The target is a bacterial DUF5615 domain-containing protein.

Target sequence: MLALYLDEDSMDQSLVAALRARGVDVITATEAGMLGRSDSEQLDYATGQGRMLYTFNRGDFYRLHTQYLTEGKSHRGIILAPQQRYSIGEQLRQILDLISVKTIEQMENNVEFIKG

Starting antibody Fv, numbered sequentially along each chain: VH: DVQLQESGPSLVKPSQTLSLTCSVTGDPRRVYLVSWIRKFPGNRLEYMGYVNKHGITYYNPSLKSRISITRDTSKNQYYLDLNSVTTEDTATYYCANDEYDYWGQGTLVTVSA VL: DIVLTQSPATLSVTPGNSVSLSCRASQSVLELLHWYQQKSHESPRLLIKYASERASGIPSRFRGRGRGTRFRLSINSVETEDFGMYFCQQLFDLSETFGGGTKLEIK

Folding the sequences together gives this model.
Amino acid sequence: MLALYLDEDSMDQSLVAALRARGVDVITATEAGMLGRSDSEQLDYATGQGRMLYTFNRGDFYRLHTQYLTEGKSHRGIILAPQQRYSIGEQLRQILDLISVKTIEQMENNVEFIKG
Amino acid sequence: DVQLQESGPSLVKPSQTLSLTCSVTGDPRRVYLVSWIRKFPGNRLEYMGYVNKHGITYYNPSLKSRISITRDTSKNQYYLDLNSVTTEDTATYYCANDEYDYWGQGTLVTVSA
Amino acid sequence: DIVLTQSPATLSVTPGNSVSLSCRASQSVLELLHWYQQKSHESPRLLIKYASERASGIPSRFRGRGRGTRFRLSINSVETEDFGMYFCQQLFDLSETFGGGTKLEIK
Repeated sequence: MLALYLDEDSMDQSLVAALRARGVDVITATEAGMLGRSDSEQLDYATGQGRMLYTFNRGDFYRLHTQYLTEGKSHRGIILAPQQRYSIGEQLRQILDLISVKTIEQMENNVEFIKG
Repeated sequence: DVQLQESGPSLVKPSQTLSLTCSVTGDPRRVYLVSWIRKFPGNRLEYMGYVNKHGITYYNPSLKSRISITRDTSKNQYYLDLNSVTTEDTATYYCANDEYDYWGQGTLVTVSA
Repeated sequence: DIVLTQSPATLSVTPGNSVSLSCRASQSVLELLHWYQQKSHESPRLLIKYASERASGIPSRFRGRGRGTRFRLSINSVETEDFGMYFCQQLFDLSETFGGGTKLEIK
């Protein structure tokens, strides 16, 4: 099952509760003790936990992804969500759509953009 | 566009197992999980449980170990088994998707000797 | 377990008048609450999702509000097709509990 790590900017309480109510394995930056850590520290943490990283910081994490590919480093996948404000229902639907069609293997070292 | 439809027996004897099928057609992205809900005489709804696309289940504690919800991904069908039924299990049974915007038509199951 | 208490149990209204239905949760469910209408011999119909967002095709006379433990469904200028049962459901935890319902009937 795909497991998620939500960074500091993406860990909305309602989204986390809704995901968990549907049986999705979620941990937040707060729960992991990762508040204030760099983008690379958070990605490495999520990777070490076998989790995909979910973030609104599309630019920084996409650059980090390309850097990892160049350096031969691996990660367990990054979900890049738009910075635009979305209702919880819209965010939830898009996350559930993605994890229902993607496997752990398909997400490894890959990036998926959430479409608006 | 999604359609859900319940099927199974309309009459079950006490102590038997009630077995129902939810057949799902349409866009698979609209169905992350299937929930079972029943409506008793007197218009009370009871959430029974779900199975999601990863095989994770939840069962209402009031049904204890009598309930099993399973799926067959090749047939896009979801199954409800309720063991050791009594007349108190007489209800209309529904299946629904994760957003609850699609429901089956419901099937009345009567438990009677 | 999260308990949802709906009140009143029965509400009689003359068409054209407005009503407000209550759903109270035993603990905070944030905005993770849906409202349904169920007419006789029909499946439940999703009216409001996530406390305040109207589901597809639902008329604007249906409005939901609330967060935490107190929620309301308003129906402005009730029409004859609005009579039936109304239920709330929480989606905050795995139990996804329903309220006991409010019957909306013609006065």

All structures and binding outcomes here are computed from models of the complex, not measured.

The first design combines heavy-chain D98N with light-chain E31R + F92V. Originally, Asp98 makes a backbone hydrogen bond with target Arg22, Glu31 hydrogen-bonds to target Ser14, and Phe92 rests on target Ala17. Predicted binding is sharply reduced. Asn98 keeps its bond, but Arg31 and Val92 only graze their partners. Those weakened contacts may outweigh a new hydrogen bond from light-chain Glu53 to target Ser87.

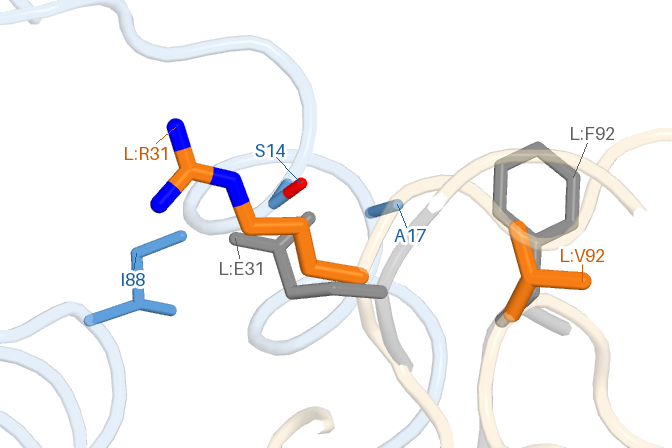
Light-chain E31R + F92V near target Ser14, Ala17 and Ile88, with old side chains gray, new ones orange and target residues blue. Dashes in these pictures mark polar contacts in a single prediction; the discussion ignores those that don't recur across predictions.

Heavy-chain L33F comes next, with light-chain L91Y + D93N. Leu33 lies against target Arg22, Leu91 skims target Ala18, Ala21 and Arg22, and Asp93 brushes Ala21. The design is far less likely to bind, by the model, which finds no reliable placement for it. Two bulky rings might crowd the area around Arg22.

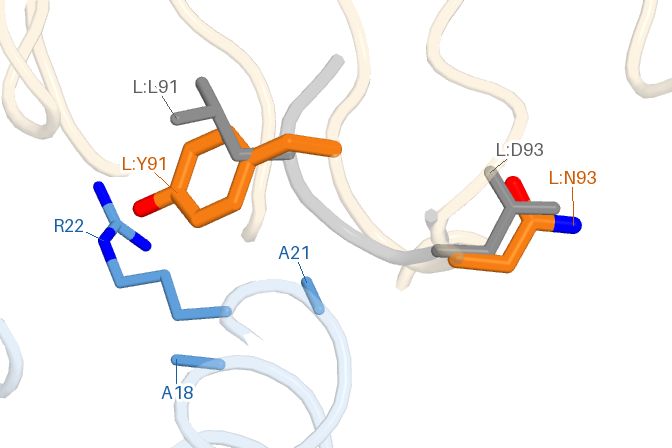
Light-chain L91Y + D93N near target Ala18, Ala21 and Arg22.

Light-chain L30I + L32D + L94I replaces leucines along a target helix: Leu30 meets Gln13 and Ser14, Leu32 covers Ser14, Ala17 and Ala18, and Leu94 meets Ala21. The modelled interface deteriorates severely, leaving no dependable pose. Burying a carboxylate against alanines is a plausible cost, though the isoleucines may contribute.

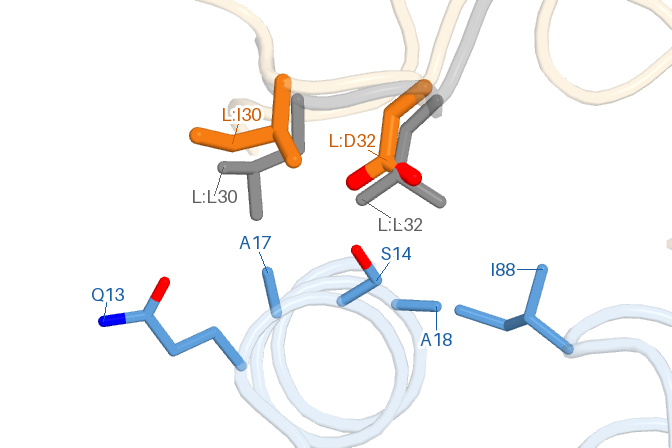
Light-chain L32D + L30I, overlaid on the baseline pose, with target Gln13, Ser14, Ala17, Ala18 and Ile88.

Heavy-chain R30Q + L33V is paired with light-chain L32A. Arg30 sits near the like-charged target Arg93, Leu33 contacts target Arg22, and Leu32 spans target Ser14, Ala17 and Ala18. Predicted binding is greatly reduced, and the binder's placement becomes uncertain. Any relief of repulsion seems insufficient to offset shortening both leucines.

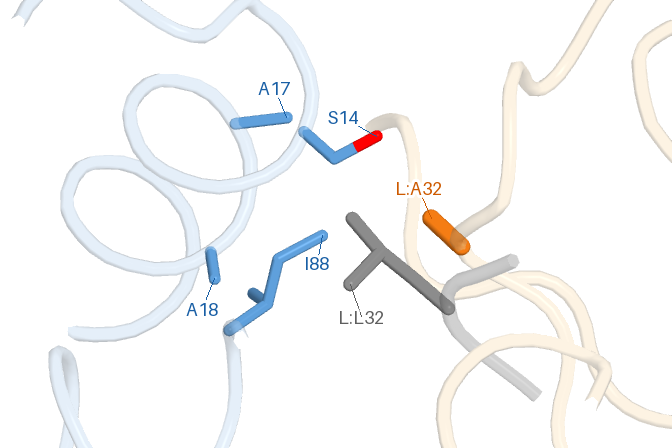
Light-chain L32A near target Ser14, Ala17, Ala18 and Ile88.

Heavy-chain L33I accompanies light-chain Y50H + D93N. In the baseline, Leu33 meets target Arg22, Tyr50 lies on target Ile88 and Gly89, and Asp93 grazes target Ala21. By the model, this design is much less likely to bind, with no settled pose. Isoleucine branches closer to the backbone than leucine, and histidine offers a smaller, more polar ring; either could spoil the fit.

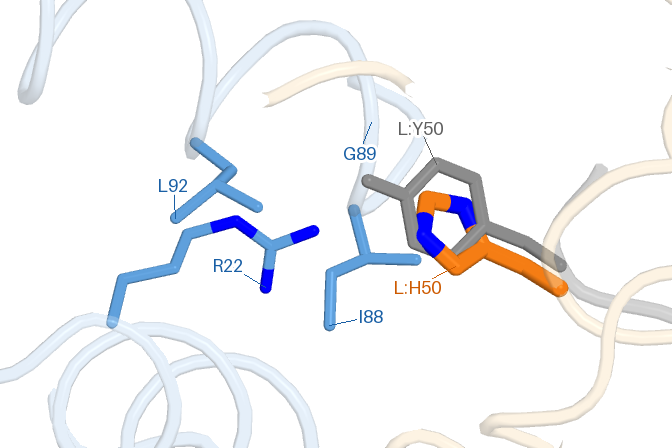
Light-chain Y50H, overlaid on the baseline pose, with target Arg22, Ile88, Gly89 and Leu92.

Heavy-chain N52M joins light-chain F92Y + E96V. Asn52 hydrogen-bonds to the backbone of target Arg22, Phe92 covers target Ala17, and Glu96 just reaches target Ala21. Predicted binding is essentially unchanged, so the baseline stays. Met52 settles against target Met1 and Gly23, Tyr92 keeps Ala17, and Val96 has no lasting contact. Heavy-chain Tyr50 loses its backbone bonds, while light-chain Tyr50 and Glu53 gain hydrogen bonds to target Arg22 and Ser87, respectively. Gains and losses apparently balance.

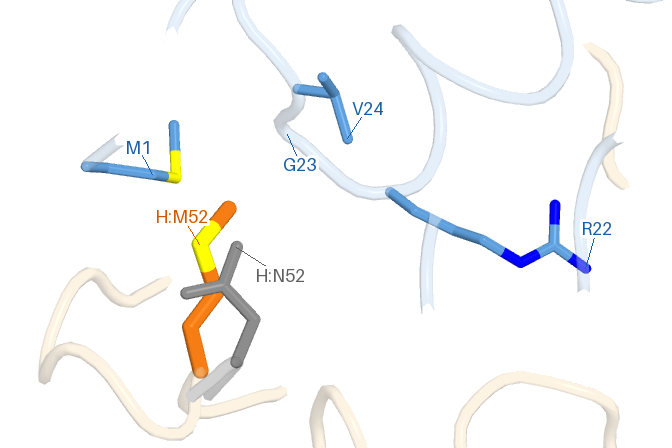
Heavy-chain N52M near target Met1, Arg22, Gly23 and Val24.

Heavy-chain R30E + H54L and light-chain E31T alter residues that neighbour target Arg93, rest on target Met1 and hydrogen-bond to target Ser14, respectively. The modelled interface deteriorates markedly. Thr31 keeps the hydrogen bond, but Glu30 hardly reaches Arg93 and Leu54 loses steady contact. The charge reversal yields no salt bridge, and losing the packing on Met1 may add a cost.

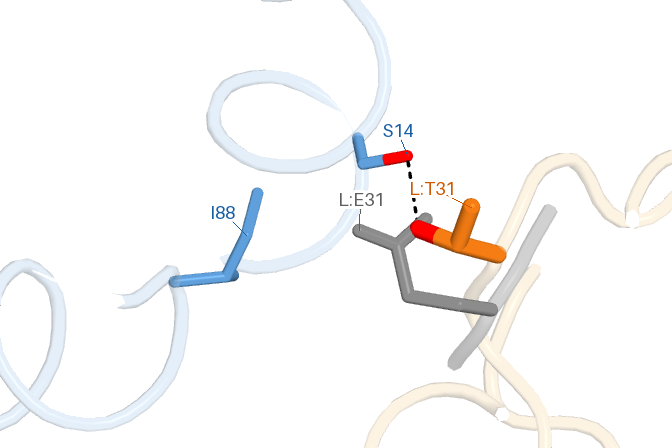
Light-chain E31T near target Ser14 and Ile88.

The next design carries heavy-chain Y32F + L33N + E99D. Tyr32 nestles among target Arg22, Val24, Leu96, Ile99 and Ser100, Leu33 adjoins Arg22, and Glu99 forms a salt bridge with target Arg93. Predicted binding is strongly reduced, and no trustworthy pose emerges. Every heavy-chain Leu33 replacement so far has ended this way, suggesting that its shape matters, although none was tested alone.

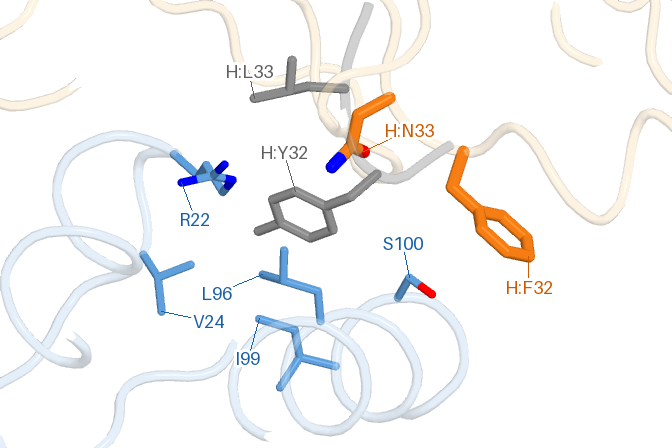
Heavy-chain Y32F + L33N, overlaid on the baseline pose, with target Arg22, Val24, Leu96, Ile99 and Ser100.

Light-chain E31D + F92K + L94M changes the residues that hydrogen-bond to target Ser14 and lie on target Ala17 and Ala21. This design is more likely to bind, by the model, and becomes the baseline. Asp31, Lys92 and Met94 keep those same partners, so the contacts do not explain the gain. Flexible lysine and methionine chains may simply fit the helix surface well.

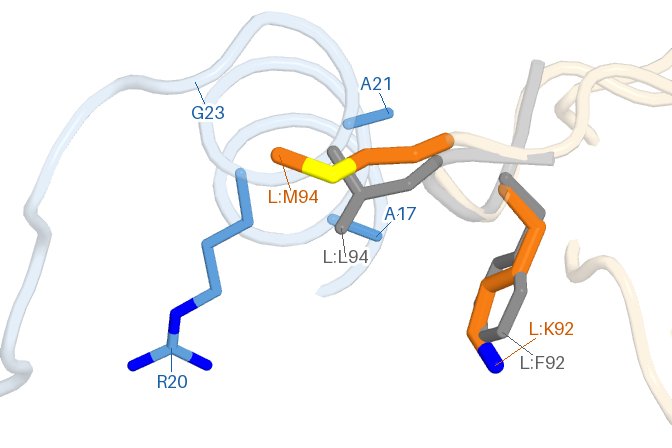
Light-chain L94M + F92K near target Ala17, Arg20, Ala21 and Gly23.

On this baseline comes light-chain L30S + M94A + E96F. Leu30 contacts target Gln13 and Ser14, while Met94 rests on target Ala21 and Glu96 skims it. Predicted binding holds about level, and the changes are set aside. Ala94 retains Ala21, Phe96 lies against Ala21 and Arg22, and the heavy chain gains contacts with target Gly23, Val24 and Ser100. However, Ser30 makes only glancing contact, light-chain Asp31 and Leu32 lose Ser14, and heavy-chain Asp98 loses its bond to Arg22, probably cancelling the gains.

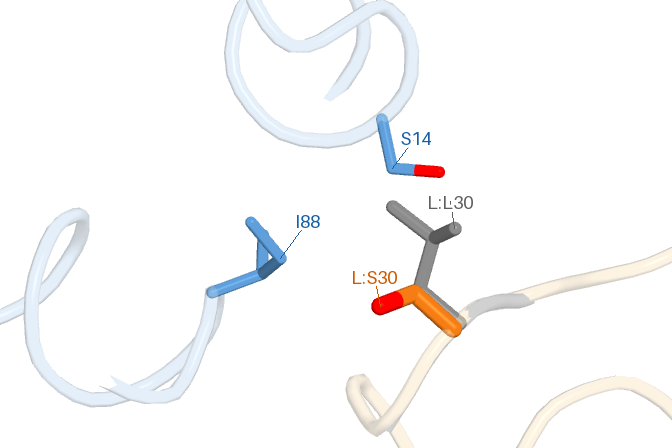
Light-chain L30S near target Ser14 and Ile88, with the baseline overlaid on the new pose.

Heavy-chain R29V is combined with light-chain K92F + D93Y. Arg29 leans on target Asp97, Lys92 on target Ala17, and Asp93 lightly touches target Ala21. The modelled interface deteriorates drastically, with no clear placement. Phe92 was compatible with the starting pose, so suspicion falls more on removing a positive charge beside Asp97 or adding bulk at position 93.

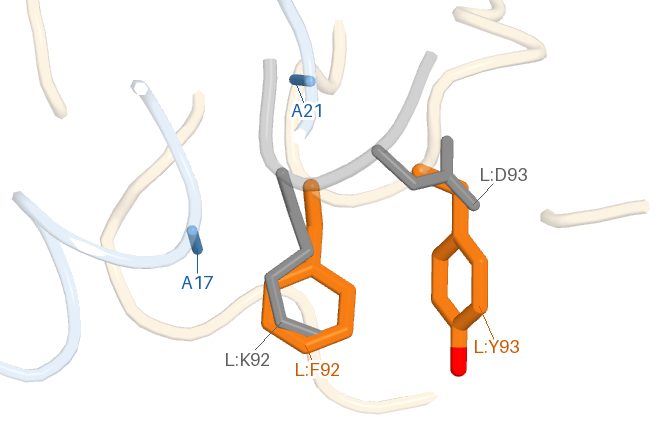
Light-chain K92F + D93Y, overlaid on the baseline pose, with target Ala17 and Ala21.

Heavy-chain Y32W goes with light-chain L30M + D31G. Tyr32 currently contacts target Leu96, Ile99 and Ser100, Leu30 meets target Gln13 and Ser14, and Asp31 hydrogen-bonds to Ser14. The design is about as likely to bind, by the model, and is not kept. Trp32 additionally reaches target Val24 and Arg22, hydrogen-bonding to the latter's backbone, and Met30 extends to target Ala17. These additions may be offset because Gly31 loses the Ser14 bond and light-chain Lys92 leaves Ala17.

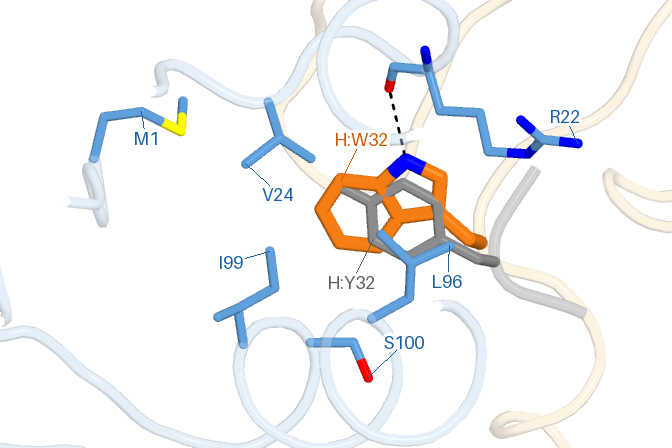
Heavy-chain Y32W among target Met1, Arg22, Val24, Leu96, Ile99 and Ser100.

Heavy-chain Y50V is tried with light-chain L30M + D31S. Tyr50 lies over target Ala21 and Arg22 and hydrogen-bonds to the backbone of Ala21 and Gly23; Leu30 and Asp31 both engage target Ser14. Predicted binding is greatly reduced. Val50 makes no stable contact, Met30 again reaches Ala17 as Lys92 leaves it, and Ser31 only brushes Ser14. Similar light-chain shifts were tolerated alongside Trp32, so losing the tyrosine is the likeliest cause.

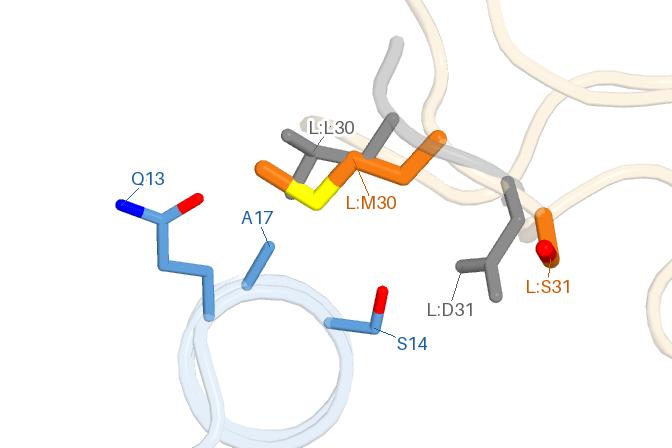
Light-chain L30M + D31S near target Gln13, Ser14 and Ala17.

Heavy-chain N52Y accompanies light-chain D93N + M94E. Asn52 bonds to the backbone of target Arg22, while Asp93 grazes target Ala21 and Met94 covers it. Predicted binding is reduced. Tyr52 keeps the bond and packs against Met1 and Arg22, and Asn93 and Glu94 keep their predecessors' contacts. Nearby, heavy-chain Tyr50 shifts a hydrogen bond from Ala21 to Arg22, Tyr32 trades target Ile99 for Asp97, and Arg29 loses Asp97. This rearrangement, or a charge against nonpolar Ala21, could be responsible.

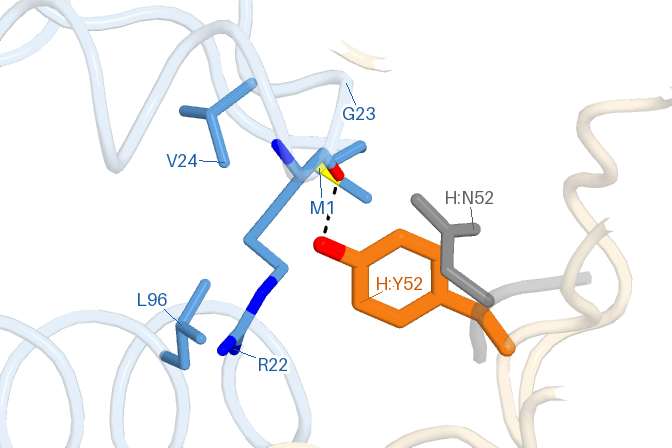
Heavy-chain N52Y near target Met1, Arg22, Gly23, Val24 and Leu96.

Heavy-chain I56T joins light-chain M94A + E96F. Ile56 skims target Met1 and Gly23, Met94 rests on target Ala21, and Glu96 just reaches it. The modelled interface improves, and this design becomes the baseline. Thr56 only grazes Gly23, Ala94 and Phe96 both press on Ala21, and heavy-chain Tyr32 regains target Val24. Nonpolar cover probably suits Ala21, but the same light-chain pair brought no gain alongside L30S, so retaining Leu30 or introducing Thr56 also appears to matter.

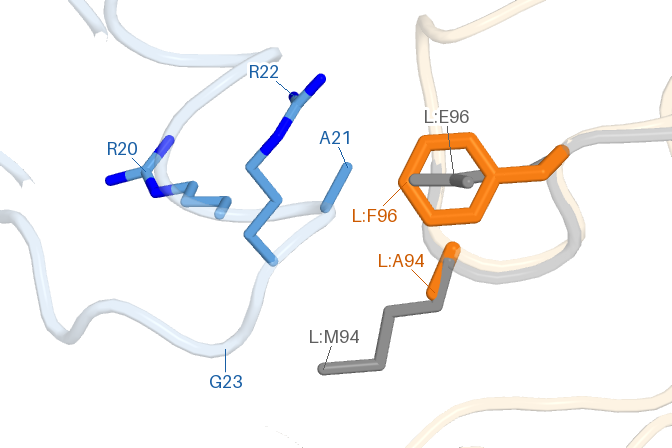
Light-chain M94A + E96F near target Arg20, Ala21, Arg22 and Gly23.

This last design is the best overall, with a confidently modelled interface and better predicted binding than the start. It carries heavy-chain I56T and light-chain E31D + F92K + L94A + E96F.

Final sequence: VH: DVQLQESGPSLVKPSQTLSLTCSVTGDPRRVYLVSWIRKFPGNRLEYMGYVNKHGTTYYNPSLKSRISITRDTSKNQYYLDLNSVTTEDTATYYCANDEYDYWGQGTLVTVSA VL: DIVLTQSPATLSVTPGNSVSLSCRASQSVLDLLHWYQQKSHESPRLLIKYASERASGIPSRFRGRGRGTRFRLSINSVETEDFGMYFCQQLKDASFTFGGGTKLEIK

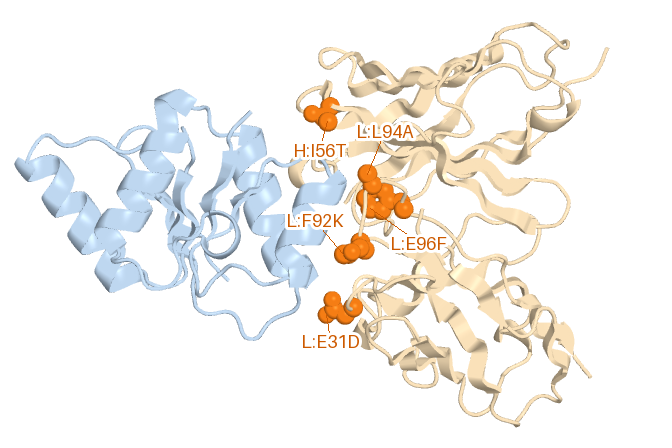
The whole final complex, with the target pale blue, the binder pale orange and side chains that differ from the start as orange spheres.

The predictions favor a binder that follows the target helix from Gln13 to Arg22 and grips the backbone where it turns into a loop. In the heavy chain, that means Leu33 against Arg22, Tyr50 bonding to Ala21 and Gly23, and Asn52 and Asp98 bonding to Arg22. A large aromatic at position 32, tyrosine or tryptophan, covers target Val24, Leu96 and Ile99, flanked by Arg29 at target Asp97 and His54 at target Met1.

In the light chain, they favor leucines at 30 and 32 and a hydrogen-bonding aspartate at 31 around target Ser14, with Tyr50 on target Gly89. Lysine at 92 suits target Ala17, and nonpolar residues at 94 and 96 suit Ala21.

They disfavor replacing heavy-chain Leu33 or light-chain Leu32, shrinking heavy-chain Tyr50, and placing acids against the helix's alanines. Designs altering light-chain Asp93 or heavy-chain Arg30 also fare poorly, despite the former's slight contact and the latter's like-charged neighbour. Because every change came in combination, these preferences remain inferences.